The binder, a nanobody, covered a patch of β-sheet and the neighbouring helices and loops on a YopX protein domain-containing protein from the Bacillus cereus group. This surface mixed hydrophobic side chains with a histidine and several acidic residues.

Target sequence: MRVNYRVWDKENNKWFKPTYEAYKGNLEELLLTANGDLVLRTIDGITHESSFPNRFEKVVFTGLLILKDGIEVAEKDIVHIVGVIPGVEMNDVGIVKFIDGSWMIEKIDGSNGWDLFQEGVEVEVIGNVFENPDLLKY

Starting nanobody: EVQLVESGGGLVQAGGSLRLSCAASGFISSIILSGWYRQAPGKQRVVVASITRLDYTMYPDSVKGRFTISRDNAKNTVYLQMNSLKPEDTAVYYCAKLVAGEDFEYHWGQGTQVTVSS

The two are predicted to dock like this:
């Protein structure tokens, strides 16, 4: 199984994207060590993430692909779940979290949640906590 | 390229109502969320209503029960019905659309002034 992840750059307030323009003095890439730590490589060398502990946040993809949108659901995505299963009607917005060994959609207020992986439902990604923090301020 | 144009703002007495409209021109595939934001002088722009593609609506407590967001897909238009208006609702109101792509990108209108007199 491949480990899929992306990194939020809290310093620049955007998803990290590597820059390979060393000829302009712009080299920036993140590498993952065998222990799962981030290492930033620039024209000036290599720096372990311990030197900037508040800059990067790594999040993993869940493996749930929303085919109509071409989006794979990731940790800390904000999602809308709609569906009907026996005895339950779902129409909620929540945050994707890994809780007690499974991917869950936790309601914004921190109450009740739904399994992310279940039949009879439709899931739509409507943002994430990084790009869309205003969706959390209800 | 898309442009968002708000209309329906103006001066209204406290307790009154206004309906804002946000017409989108151009074509945006992958609009996943539409919303209304407001900004009072000297304050940050804050959300007052959002609606998903599947018509789930969200409101902060300050406007819940008074404001209603709705959408007419045939007209490519989003509305904000504002009832029981209060002087603290005075602000510039902005339409926003969130577009899914590599990043989640907001598209903003230029805003419409709403002024609620006491």
């Amino acid at each position: 199984m491949r480990v899929n992840y992306r990194v939020w750059d809290k310093e620049n307030n955007k998803w990290f994207k590597p820059t390979y323009e060393a000829y302009k003095g712009n080299l920036e890439e993140l590498l993952l060590t065998a222990n799962g730590d981030l290492v930033l490589r620039t024209i000036d060398g290599i720096t372990h993430e311990s030197s900037f502990p508040n800059r990067f946040e790594k999040v993993v993809f869940t493996g749930l692909l929303i085919l109509k949108d071409g989006i794979e659901v990731a940790e800390k995505d904000i999602v809308h779940i709609v569906g009907v299963i026996p005895g339950v009607e779902m129409n909620d917005v929540g945050i994707v979290k890994f809780i007690d060994g499974s991917w869950m959609i936790e309601k914004i207020d921190g109450s009740n949640g739904w399994d992310l992986f279940q039949e009879g439902v439709e899931v739509e990604v409507i943002g994430n906590v990084f790009e869309n923090p205003d969706l959390l301020k209800y | 390229e898309v442009q968002l144009v708000e209309s329906g703002g103006g001066l209204v007495q406290a307790g009154g109502s206004l309906r804002l409209s946000c017409a989108a021109s151009g074509f945006i595939s992958s609009i996943i969320l539409s919303g209304w934001y407001r900004q009072a002088p000297g304050k940050q722009r804050v959300v007052v209503a959002s609606i998903t593609r599947l018509d789930y609506t969200m409101y902060p407590d300050s406007v819940k029960g008074r404001f209603t967001i709705s959408r007419d897909n045939a007209k490519n238009t989003v509305y904000l019905q504002m009832n029981s208006l209060k002087p603290e609702d005075t602000a510039v109101y902005y339409c926003a659309k969130l577009v899914a792509g590599e990043d989640f990108e907001y598209h903003w209108g230029q805003g419409t002034q709403v002024t609620v007199s006491s």

No experiment stood behind the structures or binding outcomes described here; all were predictions. Residues were numbered sequentially along each chain, without an antibody numbering scheme.

In the starting model, the binder's CDR2 lay across the target's His80, Val82 and Val93, while CDR3 met the stretch from Val125 to Glu131. Each candidate was made from, and compared with, the current lead, meaning the best design up to that point.

## Ser30→Asn

With Ser30→Asn, the nanobody was predicted to bind as before. Neither side chain at this CDR1 position kept a consistent contact with the target, and the starting design remained the lead.

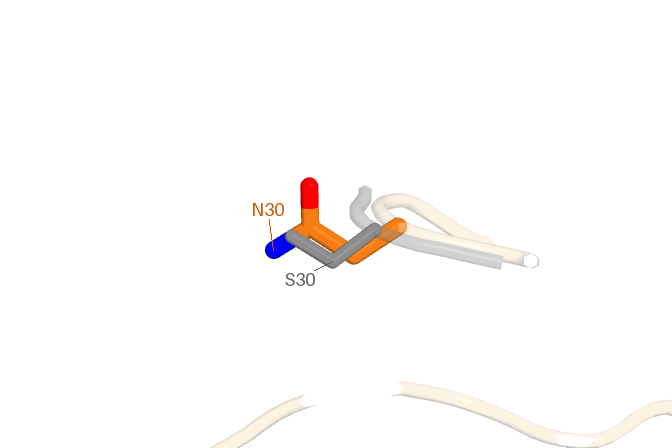
Ser30→Asn, with the old side chain in gray and the new in orange; target residues, otherwise blue, were too distant to draw. Dashes in these pictures mark polar contacts in a single prediction; the text follows the consensus of the predictions, so the two can differ.

## Phe104→His

Phe104→His yielded a binder expected to grip about as firmly as the current lead. In CDR3, phenylalanine had rested against the target's Val125, Ile126, Gly127 and Glu131, with a backbone hydrogen bond to Glu131. Histidine only grazed Ile71 and Glu131, so the contacts did not explain the level result. Phenylalanine stayed.

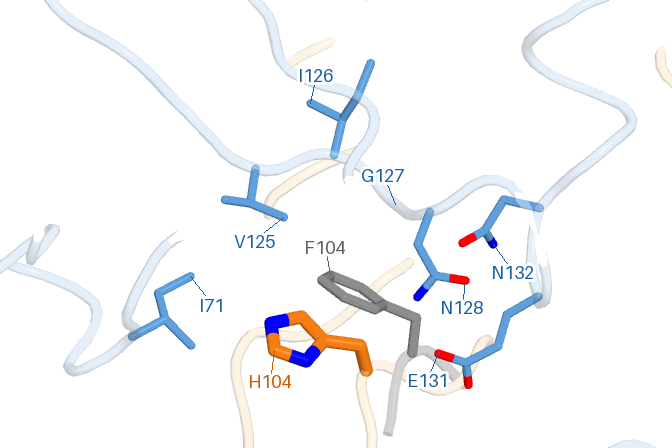
Phe104→His beside target Ile71, Val125, Ile126, Gly127 and Glu131.

## Met58→Val

For predicted binding, Met58→Val was detrimental. The CDR2 methionine had lain against the target's Val93 and Tyr138, which a short, branched valine may have been unable to span. The variant could not be placed reliably on the target and was dropped.

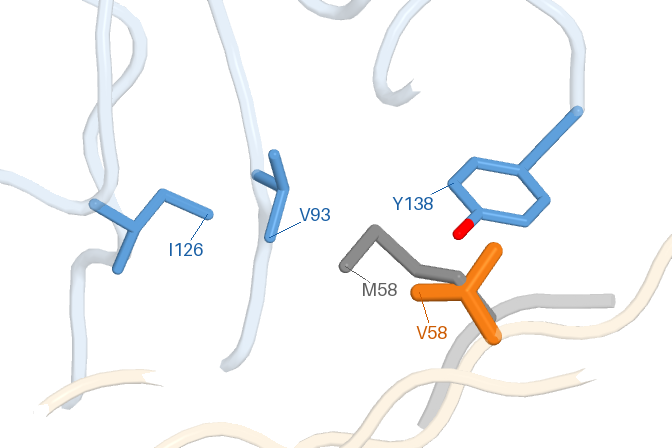
Met58→Val with target Val93, Ile126 and Tyr138.

## Tyr56→Asp

Against the current lead, the Tyr56→Asp variant was computed to bind far more weakly. The tyrosine had covered the target's His80, Asn91, Asp92 and Val93, and with aspartate no dependable binding arrangement emerged. Trading a broad ring for a small acid near Asp92 probably removed packing and added repulsion. Tyrosine stayed.

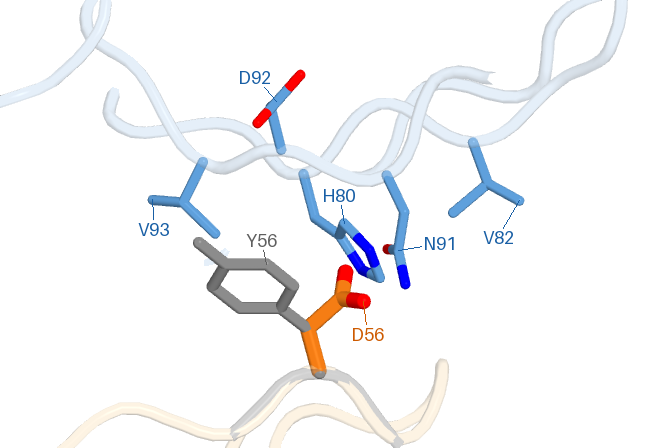
Tyr56→Asp, laid onto the earlier design's pose, with target His80, Asn91, Asp92 and Val93.

## Leu54→Val

All told, the Leu54→Val variant was predicted to bind much more weakly. Leucine had leaned on the target's His80 and Val82. Valine is also hydrophobic but shorter and branched nearer the backbone, suggesting that reach or shape mattered, although the variant's placement was uncertain. It was discarded.

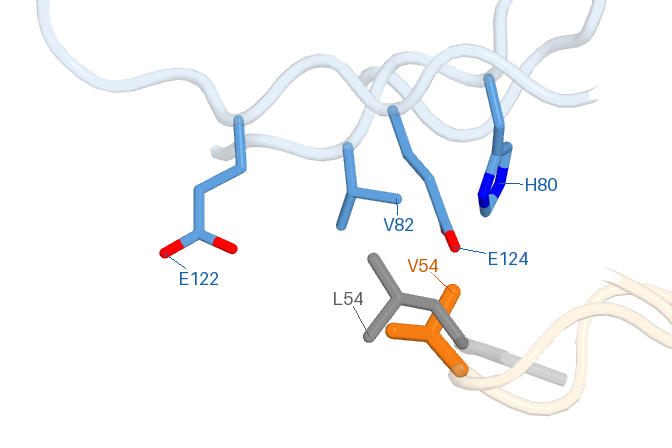
Leu54→Val with target His80, Val82, Glu122 and Glu124.

## Phe104→Met

The Phe104→Met variant's predicted affinity rose above the current lead's. Methionine gave up the target's Ile126 but kept Val125, Gly127 and Glu131, and its backbone now hydrogen-bonded to Asn132 as well as Glu131. The binder's Leu54 also reached target Glu124. A flexible side chain may have let the CDR3 backbone settle more favorably. This candidate became the lead.

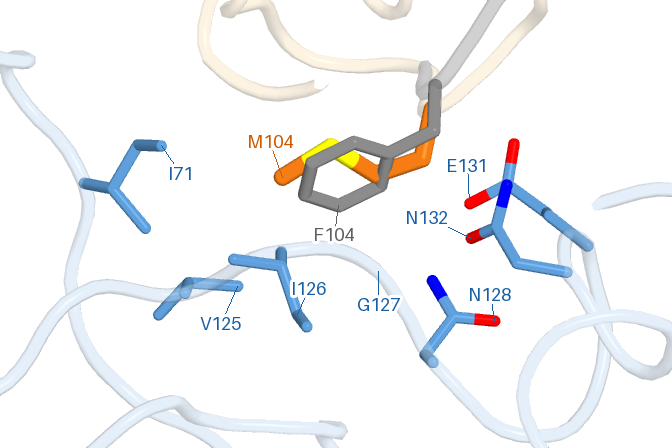
Phe104→Met with target Val125, Gly127, Glu131 and Asn132.

## Thr52→Tyr

Carrying Thr52→Tyr, the nanobody was expected to bind far less readily. The CDR2 threonine had hydrogen-bonded to the target's His80 and nestled against both His80 and Ile126. Tyrosine was probably too bulky for that space, though the modelled complex was too uncertain to confirm this. Threonine was retained.

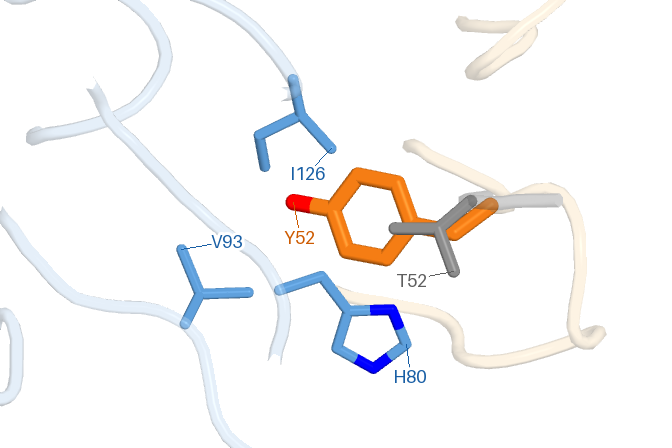
Thr52→Tyr with target His80, Val93 and Ile126.

## Leu33→Asn + Tyr56→Phe

Leu33→Asn + Tyr56→Phe gave a binder predicted to grip less firmly than the current lead. The CDR1 leucine had made hydrophobic contact with the target's Leu135, whereas polar asparagine only brushed Leu135 and Ile126. Phenylalanine kept the tyrosine's partners except Asp92. Elsewhere, the binder's Asp103 gained a salt bridge to target Lys17, but its Met104 lost the bond to Asn132 and its Leu54 left Glu124. This candidate alone could not apportion the loss, and neither mutation was kept.

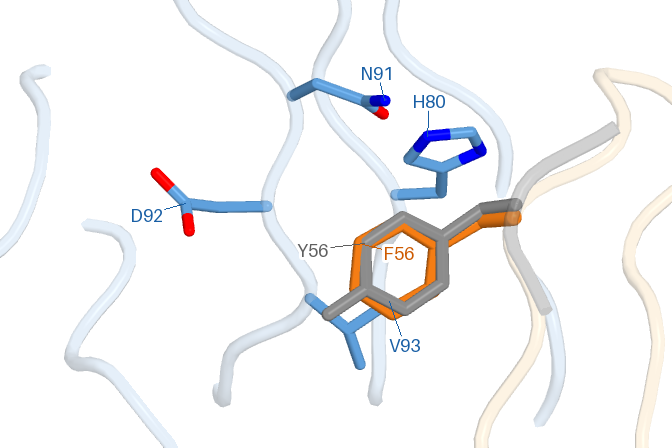
Tyr56→Phe with target His80, Asn91, Asp92 and Val93.

## Asp103→Ser

For computed binding, Asp103→Ser was roughly neutral. The CDR3 aspartate had sat near the target's Glu131, another negative charge. Serine removed that pairing but offered little contact of its own. The binder's Leu98 shifted from target Ile126 to Asn132, while its Leu54 lost Glu124 and its Met104 lost Val125, perhaps offsetting any relief. The lead was unchanged.

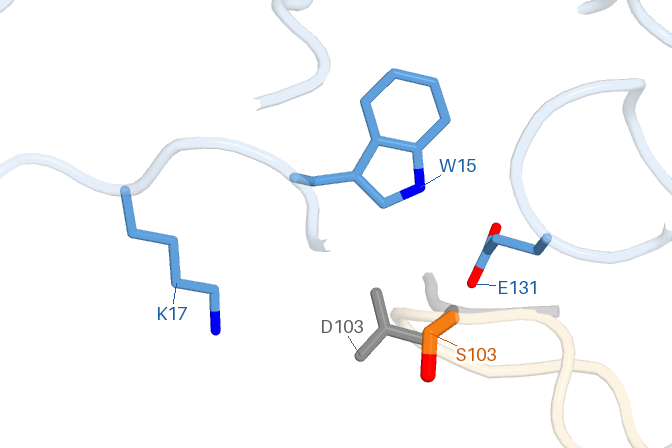
Asp103→Ser with target Trp15, Lys17 and Glu131.

## Leu54→Lys

Against the current lead, the Leu54→Lys variant was predicted to bind more tightly. Lysine let go of the target's His80 but still lay along Val82, Glu122 and Glu124, adding a salt bridge to Glu122. Its long hydrocarbon stem plausibly supplied the reach that valine lacked, and its positive tip suited the acidic surroundings despite target Lys68 nearby. The mutation was carried forward.

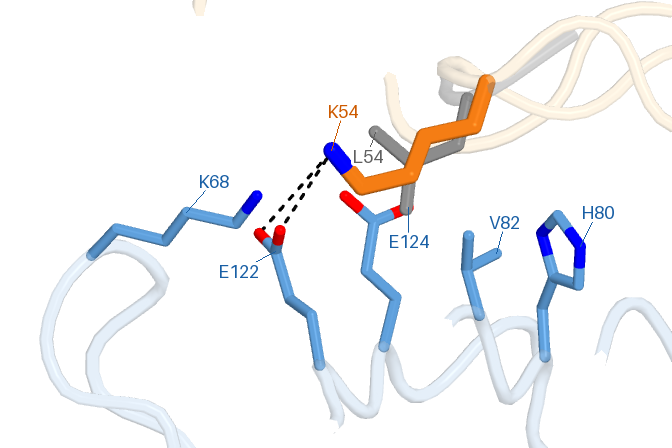
Leu54→Lys with target Lys68, Val82, Glu122 and Glu124.

## Ile32→Val + Asp103→Tyr

Overall, the Ile32→Val + Asp103→Tyr variant was modelled as binding more strongly. Valine preserved isoleucine's contact with the target's Ile126. Tyrosine replaced the like-charge pairing at Glu131 with packing against target Lys14, Trp15 and Glu131, plus a hydrogen bond to the Trp15 backbone. The binder's Met104 exchanged Val125 for Gly127. The ring's new contacts offered a plausible explanation, but neither mutation was tested alone. Both entered the lead.

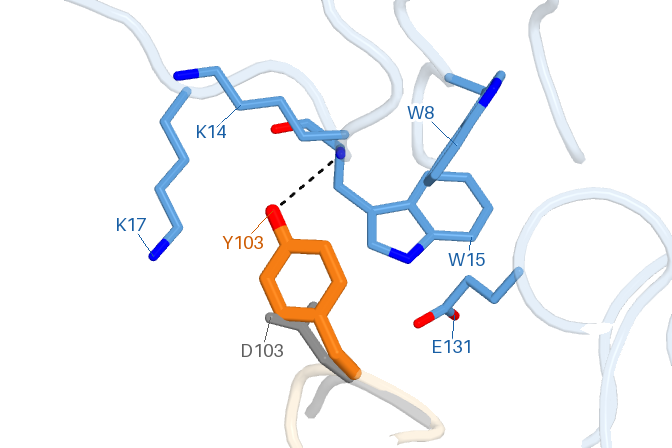
Asp103→Tyr with target Lys14, Trp15, Lys17 and Glu131.

## Leu33→Gln + Tyr56→Gln

The Leu33→Gln + Tyr56→Gln variant's predicted affinity sank far below the current lead's, and no trustworthy pose was found. Polar amides had replaced both the leucine on target Leu135 and the ring over His80, Asn91, Asp92 and Val93. Lost hydrophobic packing at either site could have been responsible. The pair was rejected.

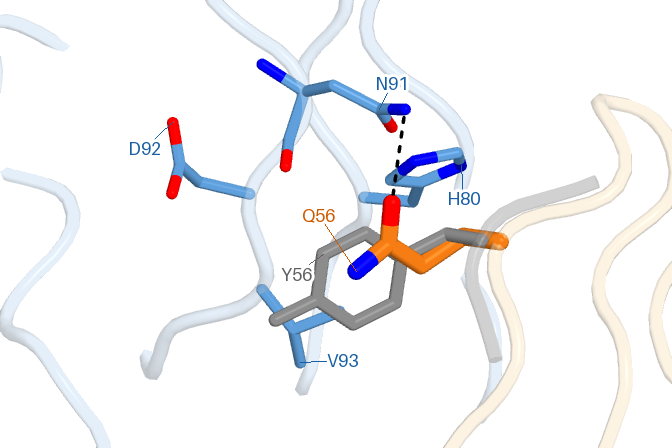
Tyr56→Gln with target His80, Asn91, Asp92 and Val93.

## Met104→Ile

With Met104→Ile, the nanobody was predicted to bind less readily. Methionine had sat against the target's Gly127 and Glu131, with backbone hydrogen bonds to Glu131 and Asn132; isoleucine merely skimmed that stretch. The binder's Tyr103 also lost its Lys14 contact and its bond to Trp15. Branching near the backbone may have unsettled the loop, outweighing new contacts from binder Arg53 to Glu124 and Tyr106 to Asn132. Methionine stayed.

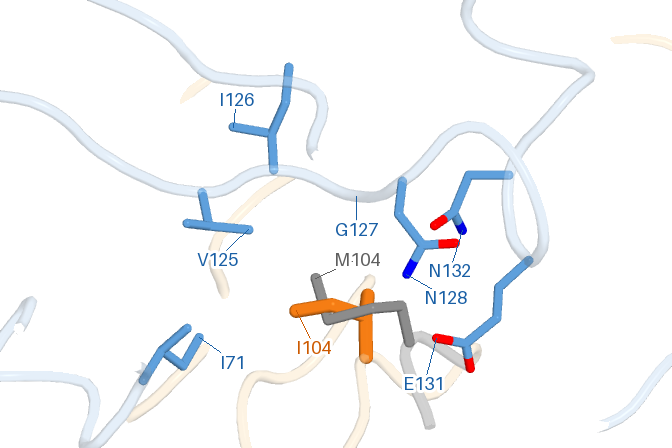
Met104→Ile with target Ile126, Gly127, Glu131 and Asn132.

## Tyr56→Phe

Tyr56→Phe alone yielded a binder expected to grip about as firmly as the current lead. The ring still covered the target's His80, Asn91, Asp92 and Val93, so the hydroxyl appeared dispensable. This pointed to Leu33→Asn as the likelier cause of the earlier paired loss, although the lead had changed since. Tyrosine was retained.

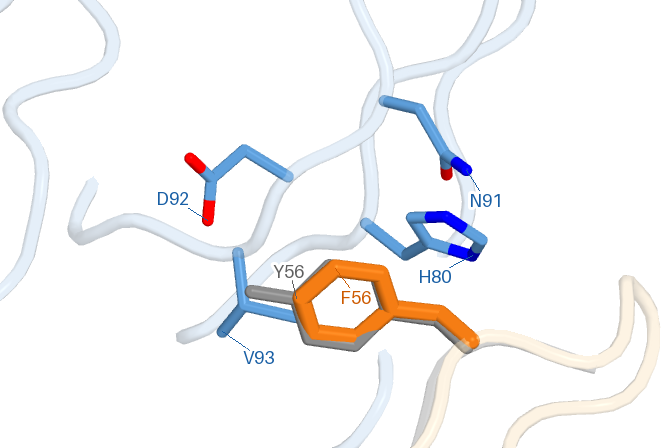
Tyr56→Phe beside target His80, Asn91, Asp92 and Val93.

## Leu98→Ile

For predicted binding, Leu98→Ile was beneficial. The CDR3 leucine had pressed against the target's Asn132, while isoleucine made only glancing contact with Ile126, Asn132 and Leu135, which did not explain the gain. The effect may have been indirect: in CDR1, Ser30 now touched and hydrogen-bonded to target Asp69, and Leu33 reached Ile126. This candidate became the lead.

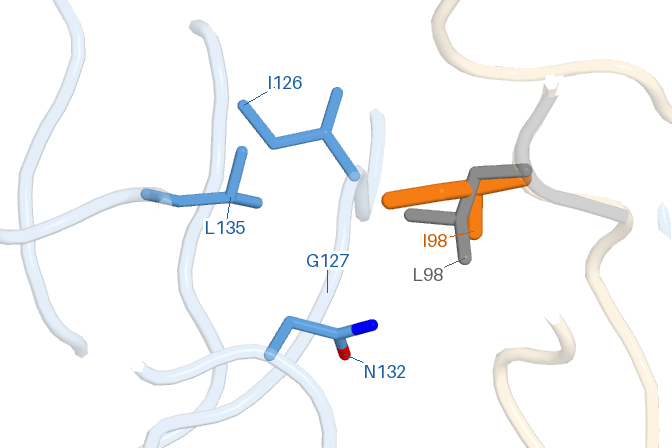
Leu98→Ile with target Ile126, Gly127, Asn132 and Leu135.

## Arg53→Asp + Ile98→His

Against the current lead, the Arg53→Asp + Ile98→His variant was computed to bind far more weakly. Arginine had formed salt bridges with the target's Asp69 and Glu124; aspartate paired with Lys68 instead and brought a negative charge near Glu124. Histidine made closer contact with target Ile126 and hydrogen-bonded to its backbone, but the binder's Ser30 lost Asp69 and its Lys54 no longer lay against Glu124. Charge reversal was a plausible cause, though it was not isolated. Both mutations were dropped.

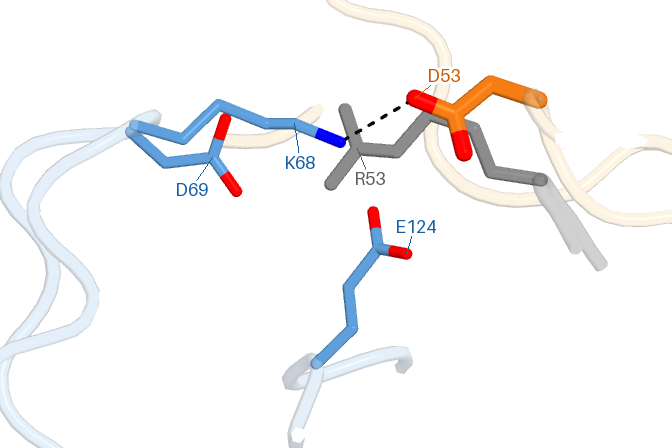
Arg53→Asp with target Lys68, Asp69 and Glu124.

## Tyr56→Leu

The Tyr56→Leu variant's predicted affinity stayed about level with the current lead's. Leucine lost the target's Val93 but still covered His80, Asn91 and Asp92, suggesting that hydrophobic bulk mattered more here than aromaticity. The lead was unchanged.

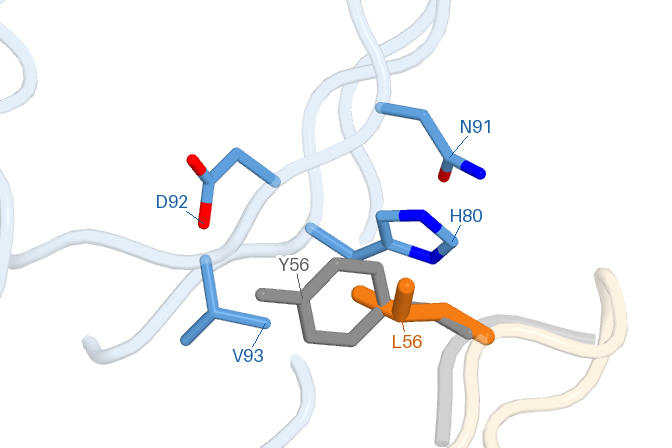
Tyr56→Leu with target His80, Asn91, Asp92 and Val93.

## The final design and what the target favored

The best design carried Ile32→Val + Leu54→Lys + Leu98→Ile + Asp103→Tyr + Phe104→Met. It was predicted to bind far better than the starting nanobody, with a confidently modelled interface.

Final sequence: EVQLVESGGGLVQAGGSLRLSCAASGFISSIVLSGWYRQAPGKQRVVVASITRKDYTMYPDSVKGRFTISRDNAKNTVYLQMNSLKPEDTAVYYCAKIVAGEYMEYHWGQGTQVTVSS

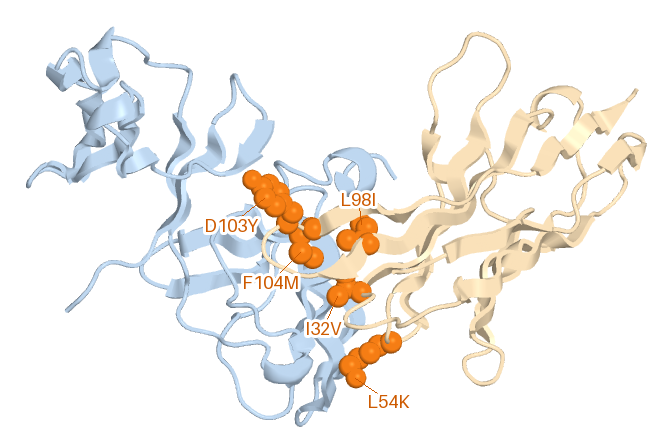
The final complex, with the target in pale blue, the binder in pale orange and the side chains that differed from the start as orange spheres.

In the binder's CDR2, the predictions favored compact threonine at 52 against target His80, and long, positive side chains at 53 and 54 facing Asp69, Glu122 and Glu124. They also favored a sizeable hydrophobic residue at 56, where tyrosine, phenylalanine and leucine all served, and methionine's reach at 58.

In CDR3, they favored isoleucine at 98 and flexible methionine at 104, with its backbone bonded to target Glu131 and Asn132. Tyrosine at 103, reaching target Trp15, was favored together with valine at 32. In CDR1, leucine at 33 appeared to suit the target's hydrophobic Ile126 and Leu135.

The predictions argued against tyrosine's bulk at 52, aspartate at 56, and β-branched replacements at 54, 58 and 104. On the less direct evidence of paired mutations, they also discouraged polar amides at 33 and 56, and aspartate at 53 combined with histidine at 98.